# A nanobody against ribosome silencing factor

The starting design is a nanobody that sits against ribosome silencing factor from Acholeplasma, using its CDR3 loop and part of its framework.

Target sequence: MQLLQQTIEILEKINAQDITVYEFLEKSPFYDYFVVATVNERASQSAVGYFNETLKSSIKQVEGKGQTGWLLIDLGDIVVHLFGEKDREFYGFDKRFMELKKKI

Starting design: EVQLVESGGGLVQPGGSLRLSCAASGRTFSTYALAWYRQAPGKGRELVAGILSSGSTYYADSVKGRFTISRDNAKNTLYLQMNSLRPEDTAVYYCAASPDYGDVDPSLWLYSAIYWGQGTLVTVSS

Computed backbone of the complex, before any changes:
């Protein structure tokens, strides 16, 4: 719960839009949440630095550099997915996980 | 929606072989990237092997040359042939699936799998 709140606060600091939490509970053996947000190019480039300021010890892996506008930050129990606006629609996470959406 | 069920785990001696199977239900099996993950007690998750819808494969360095991933789209089944097994291969093995987006780095979607099986235990011990 505290890691989730910290993640949302970081995403708010970089002006990420449409921050959405999907709760997996027992549906995944490894993570509890996806946190999905829309970022512009500047926010995407700075995101890892903001996570390093407060959550450095929680970062397990970062993927997606130089790719199609999809940045993944693995925090263990939380996986953060940052998409460009058109990329978010293309990859379709919001439609795919609609029934797992957590109110925040 | 995809449902995944693993089978084939068990107790095997070092140097032995075992084949894991993952039966899938759902109309989109052939368009998914598929993977095997494992988790040993007290350790983090590890991607073991992955296979794209194109048939291209990826292996962790720790299993290269010993494990073979394959898929049979006609039977909706994913396989992991494990040869030359070692005690450090002991883990719960999970089958996983994600959409195969094609034009992205395969490591990205393999690490963001969206469907998971319940796991099958492999124990390598003398």
């Amino acid at each position: 719960m505290q890691l989730l709140q910290q993640t949302i606060e970081i995403l708010e600091k970089i002006n990420a839009q449409d921050i959405t939490v999907y709760e997996f509970l027992e549906k995944s053996p490894f993570y509890d949440y996806f946190v999905v947000a829309t970022v512009n190019e500047r926010a995407s480039q700075s995101a890892v630095g903001y996570f390093n300021e407060t959550l450095k010890s929680s970062i397990k892996q970062v993927e997606g550099k130089g790719q199609t506008g999809w940045l993944l930050i693995d925090l263990g129990d939380i996986v953060v997915h940052l998409f460009g606006e058109k990329d978010r629609e293309f990859y379709g996470f919001d439609k795919r996980f609609m029934e797992l959406k957590k109110k925040i | 929606e995809v449902q995944l069920v693993e089978s084939g785990g068990g107790l095997v001696q070092p140097g032995g072989s075992l084949r894991l199977s993952c039966a899938a239900s759902g109309r989109t099996f052939s368009t998914y990237a598929l993977a095997w993950y494992r988790q040993a007690p007290g350790k983090g998750r590890e991607l073991v092997a992955g296979i794209l819808s194109s048939g291209s494969t990826y292996y962790a360095d720790s299993v290269k040359g010993r494990f073979t991933i394959s898929r049979d789209n006609a039977k909706n089944t994913l396989y992991l042939q494990m040869n030359s097994l070692r005690p450090e291969d002991t883990a719960v093995y999970y089958c996983a699936a994600s959409p195969d987006y094609g034009d992205v780095d395969p490591s990205l979607w393999l690490y963001s799998a969206i469907y998971w099986g319940q796991g099958t235990l492999v124990t390598v011990s003398s």

Every structure and binding effect here comes from computation rather than experiment. Numbering runs sequentially along each chain, following no antibody scheme.

The binder's framework residues Tyr37, Gln39, Arg45, Tyr94 and Trp116 gather around target Phe30, and Arg45 forms a salt bridge with target Asp74. CDR3 covers the target's strand residues Gln61, Glu63, Trp70 and Leu72 and its helical Tyr91, Arg96 and Phe97. All swaps are in the binder.

## CDR3 across the target's strands

The binder with p.Ser112Gly is predicted to bind about as avidly as the starting design. Serine rests against target Trp70, whereas glycine only grazes target Phe93 and Phe97. Binder Tyr101 and Ser107 lose hydrogen bonds while Tyr111 reaches target Asp74, perhaps in compensation. Serine stays.

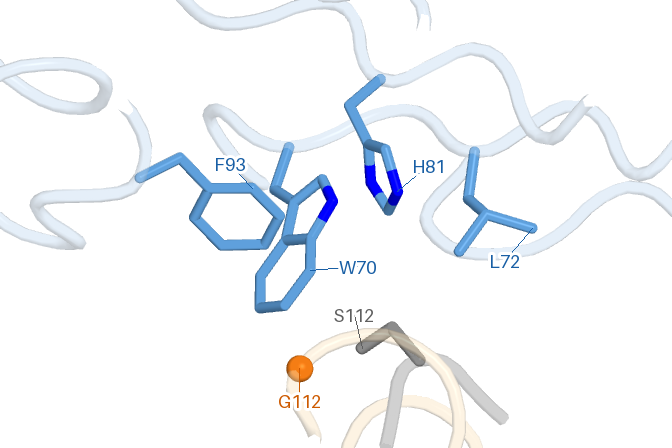
The p.Ser112Gly swap, with the old side chain gray, the new residue orange, and target Trp70, Leu72, His81 and Phe93 blue. These views use one predicted model apiece and draw its polar contacts as dashes; the text goes by what most predictions agree on, which may be fewer bonds.

Pairing p.Asp105Gly with p.Leu108Val is likely a wash for predicted binding. Binder Asp105 only brushes target Gln67, so there seems little to lose. The shorter valine keeps leucine's contacts with target Glu63 and Trp70 but misses Gly64 and Leu72. Neither swap is kept.

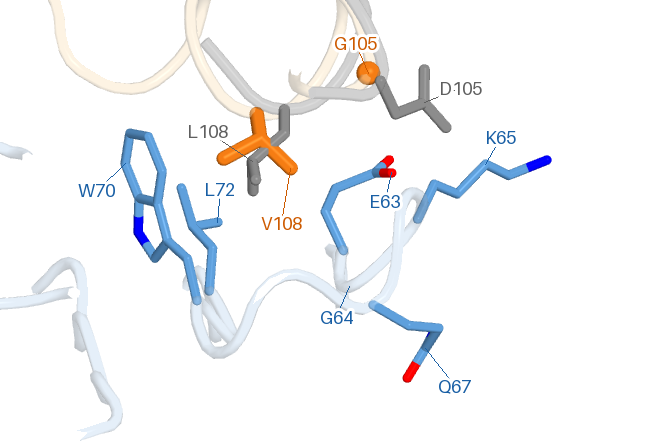
The p.Asp105Gly and p.Leu108Val swaps beside target Glu63, Gly64, Gln67, Trp70 and Leu72.

Next, p.Tyr111Val with p.Ser112Ile: no real change in computed binding. Valine trades tyrosine's contact with target Gln61 for a hydrophobic one with Leu72, and isoleucine meets target Trp70 as serine does. The starting design stands.

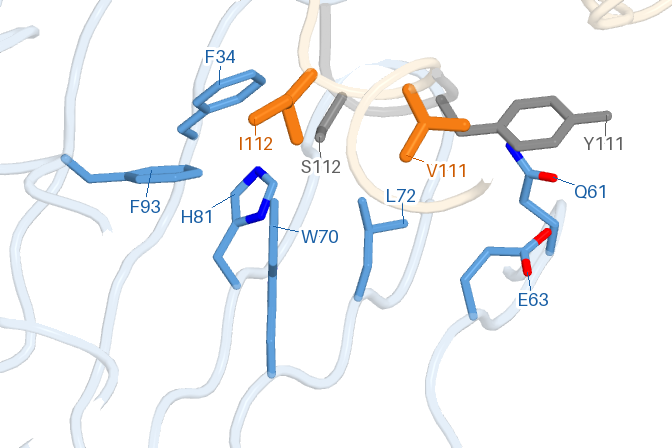
The p.Tyr111Val and p.Ser112Ile swaps near target Gln61, Trp70 and Leu72.

The mutant combining p.Tyr111Arg and p.Tyr115Leu is expected to lose affinity. Beforehand, binder Tyr111 lies against target Gln61, and binder Tyr115 has no consistent partner. The mutant cannot be placed reliably, so contacts do not explain the loss, and this pair alone cannot show which swap is responsible. It is set aside.

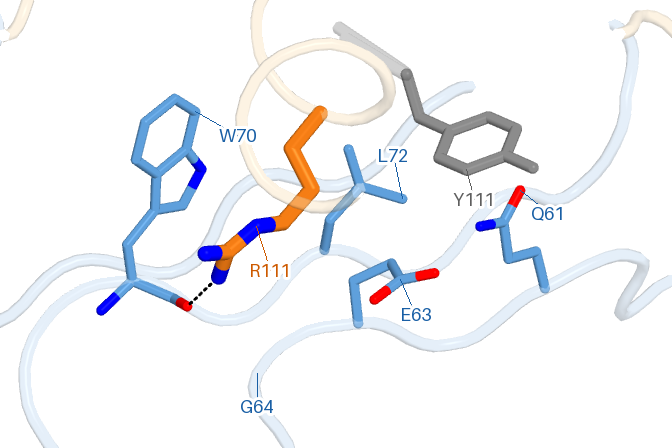
The p.Tyr111Arg swap with target Gln61, Glu63, Trp70 and Leu72.

After p.Val104Ser, modelled affinity is on a par with that of the starting design. Both side chains touch target Tyr91, suggesting that this contact does not need valine's hydrophobic branch. Valine remains.

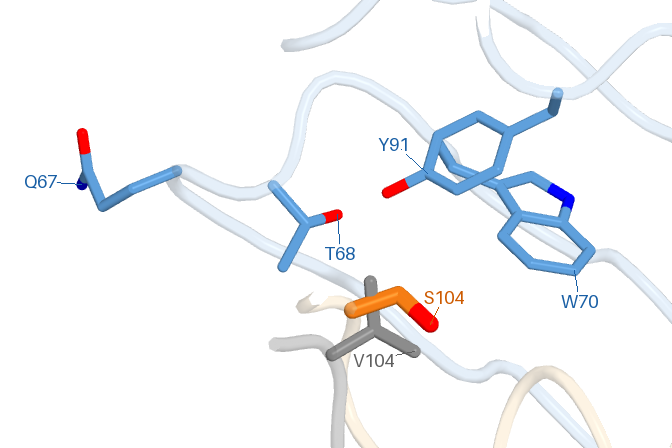
The p.Val104Ser swap near target Gln67, Trp70 and Tyr91.

With p.Tyr111Arg alone, the binder is predicted to bind more avidly than the starting design. Arginine retains tyrosine's contact with target Gln61 and adds a salt bridge to Glu63, a natural partner for its positive charge. Binder Trp116 also gains a hydrogen bond to target Ser28. This becomes the best design so far, and the earlier paired loss now points to p.Tyr115Leu, alone or in combination.

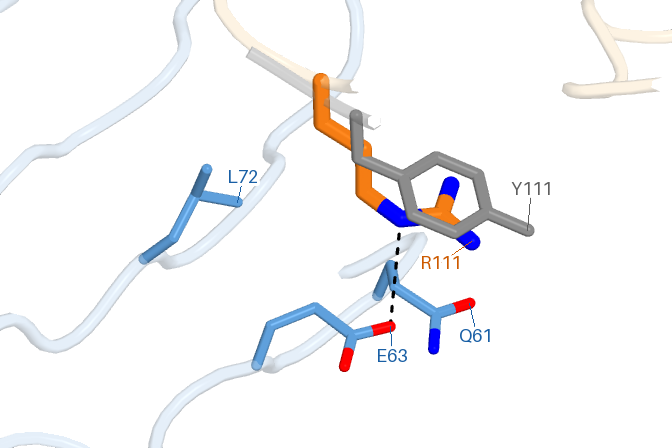
The p.Tyr111Arg swap beside target Gln61, Glu63 and Leu72.

## The end of CDR3, near target Tyr31 and Phe97

The swap p.Ala113Trp is likely a large setback for predicted binding. The alanine's backbone hydrogen-bonds to target Tyr31, and with tryptophan no dependable arrangement emerges. A bulky indole may not fit where the backbone approaches so closely, and alanine stays.

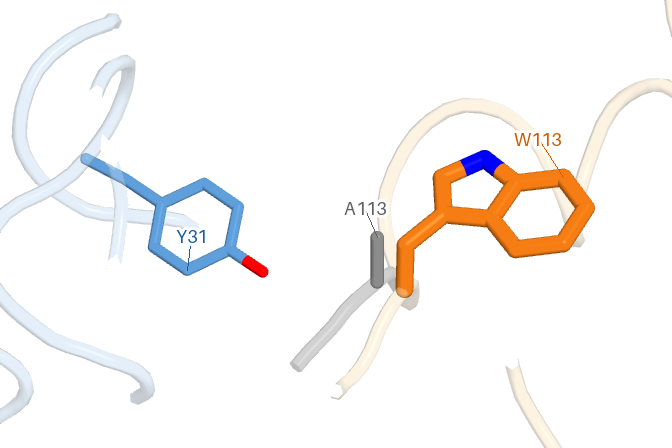
The p.Ala113Trp swap next to target Tyr31.

Then p.Ile114Pro: a worse binder, by prediction. Proline touches target Phe97 as isoleucine does, but binder Trp116 loses its hydrogen bond to target Ser28. Proline's ring restricts the backbone, which may shift the neighbouring framework. Isoleucine is retained.

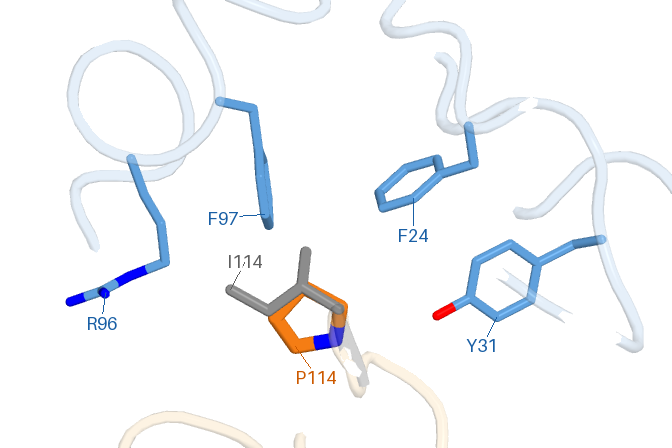
The p.Ile114Pro swap among target Phe24, Tyr31, Arg96 and Phe97.

The p.Ser112Ile mutant is expected to lose affinity. In the best design so far, Ser112 lightly contacts a largely aromatic pocket of target Tyr31, Phe34, Trp70, Leu72, His81, Phe93 and Phe97. Isoleucine presses against Trp70 and Phe93, and binder Arg111 reaches target Leu72, but the bond from binder Trp116 to target Ser28 disappears. Since isoleucine is tolerated alongside Val111, the cost of its bulk may depend on its neighbour. The swap is dropped.

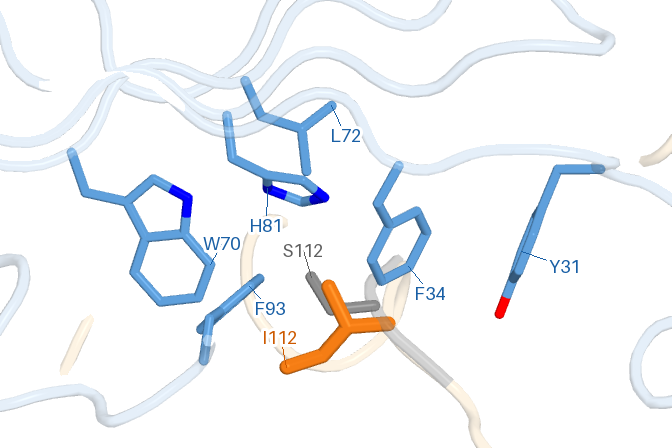
The p.Ser112Ile swap among target Tyr31, Trp70, Leu72 and Phe93.

## Around target Trp70

After p.Leu108Asp, the binder shows a large computed loss of affinity relative to the best design so far. Leucine covers target Glu63, Gly64, Trp70 and Leu72, while the mutant's placement is uncertain. Aspartate would put a negative charge beside Glu63 and against hydrophobic surface, which could explain why it fares badly where valine is tolerated. Leucine stays.

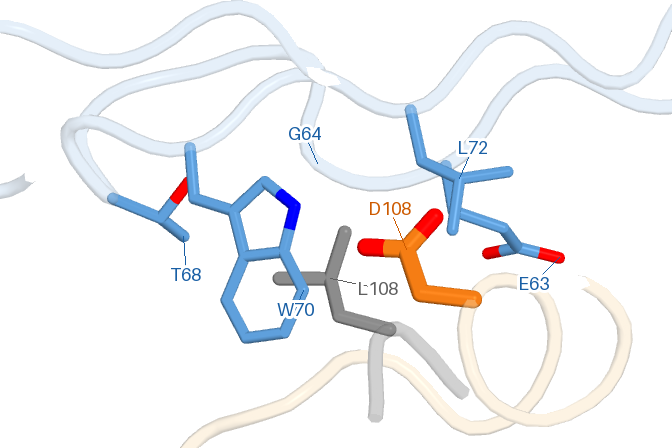
The p.Leu108Asp mutant laid onto the earlier design's pose, with target Glu63, Gly64, Trp70 and Leu72.

The binder with p.Tyr101Pro and p.Ser112Gly is predicted to bind far less avidly, and has no trustworthy pose. Binder Tyr101 ordinarily nestles against target Trp70, Tyr91 and Phe93 and hydrogen-bonds to the Tyr91 backbone, while Ser112 merely skims its pocket. Glycine alone is neutral in the starting design, so suspicion falls on proline, which removes the aromatic ring and constrains the loop. Neither is carried forward.

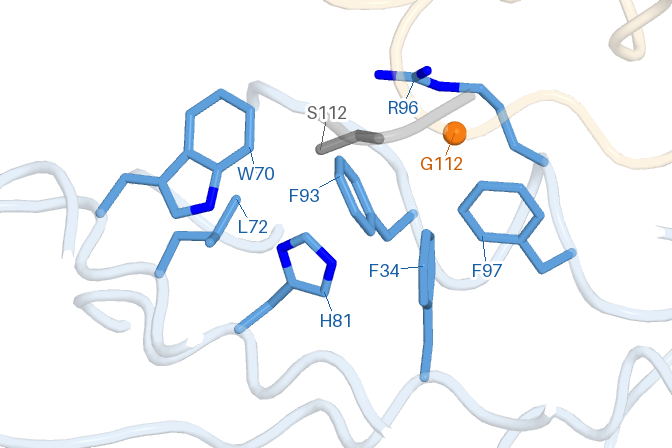
The p.Ser112Gly swap of this pair, with target Trp70, Phe93, Arg96 and Phe97.

The swap p.Tyr101His is likely a setback for modelled binding. Histidine keeps target Trp70 but loses Tyr91 and Phe93, along with the backbone hydrogen bond. Binder Ser107 also parts from target Glu63, and binder Leu108 from target Gly64. A smaller, more polar ring seems to fill this aromatic site less well, and it is not kept.

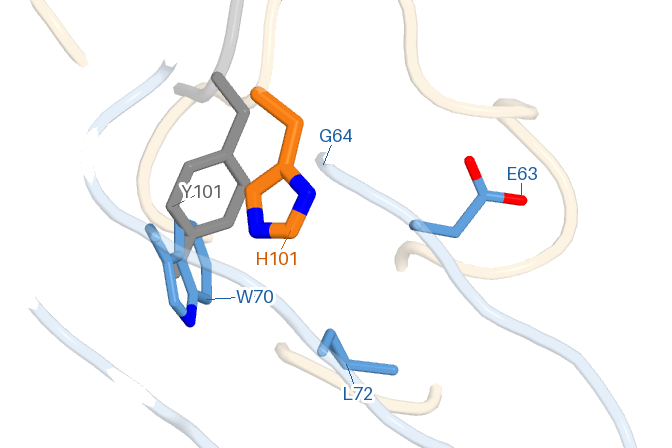
The p.Tyr101His swap, with the old binder laid onto the new pose, near target Glu63, Gly64, Trp70 and Leu72.

Now p.Arg111Gln: essentially no change in predicted binding. Glutamine gives up the salt bridge to target Glu63 and only brushes target Tyr31, Phe34, Gln61 and Leu72. That cautions against crediting arginine's earlier gain to charge alone; a flexible polar chain may simply suit the site better than tyrosine. Arginine is retained.

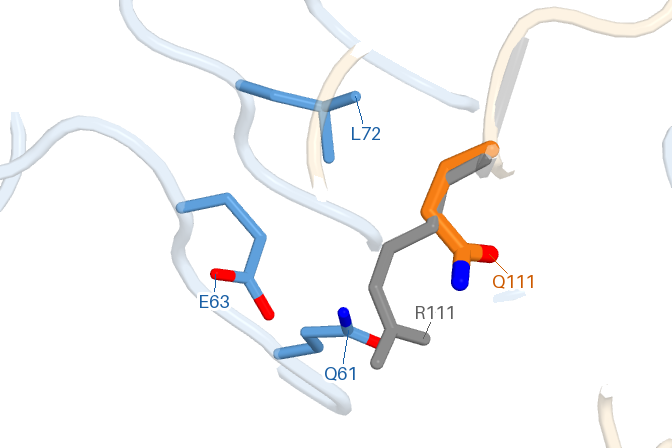
The p.Arg111Gln swap beside target Gln61, Glu63 and Leu72.

The p.Ser112Glu mutant is expected to lose a great deal of affinity and is discarded. Serine sits loosely in the target's aromatic pocket, whereas the glutamate mutant cannot be positioned with confidence. Burying a longer, charged side chain there would probably strip away its water with little in return.

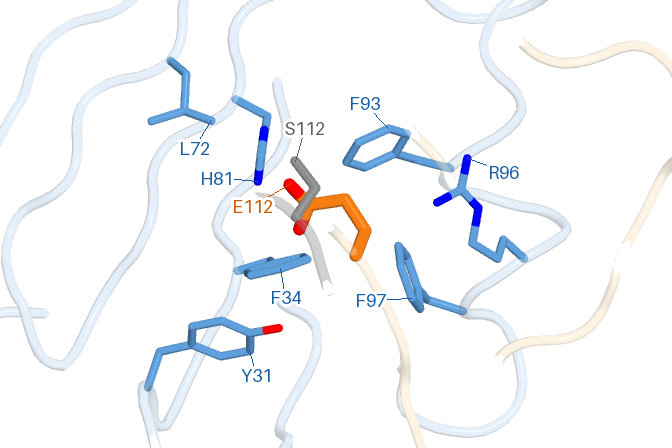
The p.Ser112Glu swap among target Tyr31, Phe34, His81, Phe93 and Phe97.

After p.Tyr101Phe with p.Ser112Ala, the binder shows a computed gain in affinity over the best design so far. Phenylalanine lacks tyrosine's hydrogen bond but keeps target Trp70, Tyr91 and Phe93 and adds Arg96. Alanine settles against target Trp70, which serine only grazes. The backbone of binder Asp100 gains a hydrogen bond to target Arg96, and binder Arg111 meets target Leu72. Both swaps remove a hydroxyl, plausibly suiting these hydrophobic surroundings, but neither can be credited alone. Both are carried forward.

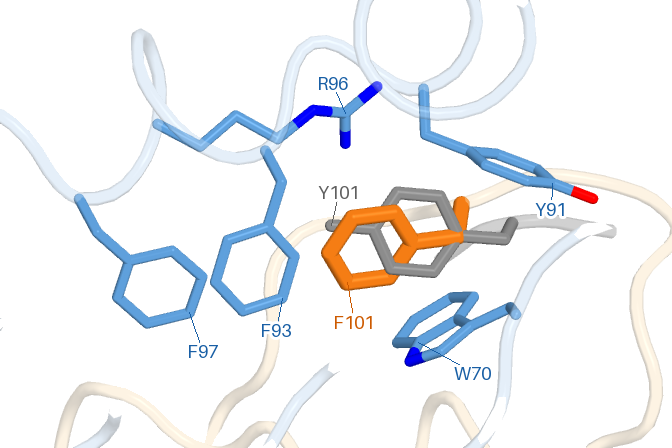
The p.Tyr101Phe swap among target Trp70, Tyr91, Phe93, Arg96 and Phe97.

With p.Trp109Ile, the binder is predicted to bind more avidly than the best design so far. Tryptophan leans on target Trp70 and isoleucine scarcely reaches it, so the local contact does not explain the gain. Elsewhere, the backbone of binder Glu1 gains a hydrogen bond to target Glu99, and binder Arg45 and Ile114 reach target Tyr31 and Phe24, respectively. Binder Tyr37 leaves target Phe30, and Ile114 leaves target Leu100. The smaller side chain may let the nanobody resettle, and it is kept.

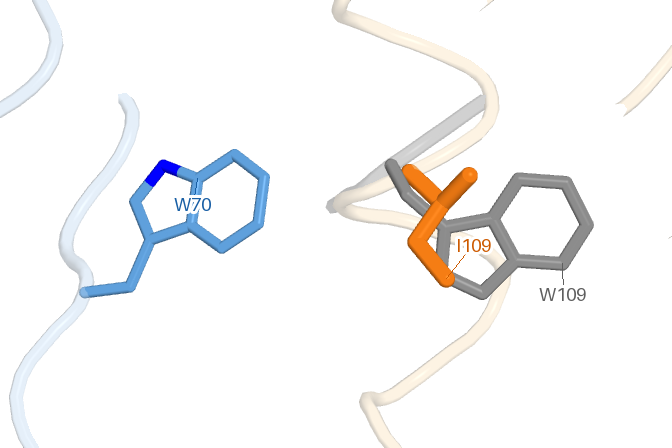
The p.Trp109Ile swap next to target Trp70.

## The whole interface

The best design overall carries p.Tyr101Phe, p.Trp109Ile, p.Tyr111Arg and p.Ser112Ala. It is predicted to bind far better than the start, and its interface is modelled with confidence.

Final design: EVQLVESGGGLVQPGGSLRLSCAASGRTFSTYALAWYRQAPGKGRELVAGILSSGSTYYADSVKGRFTISRDNAKNTLYLQMNSLRPEDTAVYYCAASPDFGDVDPSLILRAAIYWGQGTLVTVSS

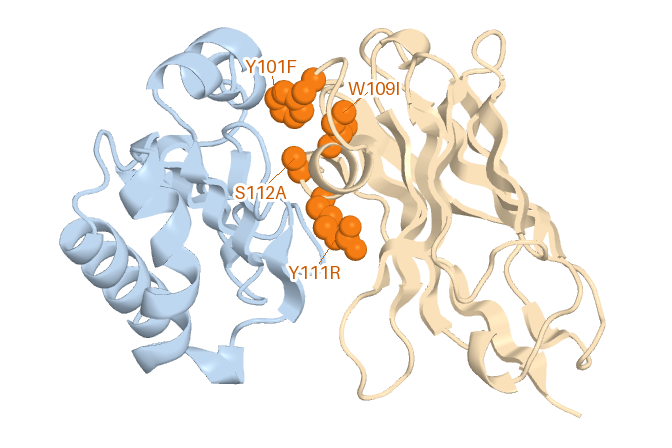
The final complex, with the target pale blue, the binder pale orange and side chains that differ from the start as orange spheres.

The predictions favor a binder whose CDR3 covers the aromatic surface around target Trp70, while framework Arg45, Tyr94 and Trp116, never varied here, hold the target's Phe30 loop. Within CDR3, they favor a hydrophobic aromatic ring at 101, an aliphatic side chain at 108, isoleucine over tryptophan at 109, arginine or glutamine at 111, and small uncharged residues at 112 and 113. Binder positions 104 and 105 appear more forgiving. The changes to avoid in the binder are negative charge at 108 or 112, bulk at 113 or at 112 beside Arg111, histidine at 101, proline at 114 and probably at 101, and possibly leucine in place of Tyr115.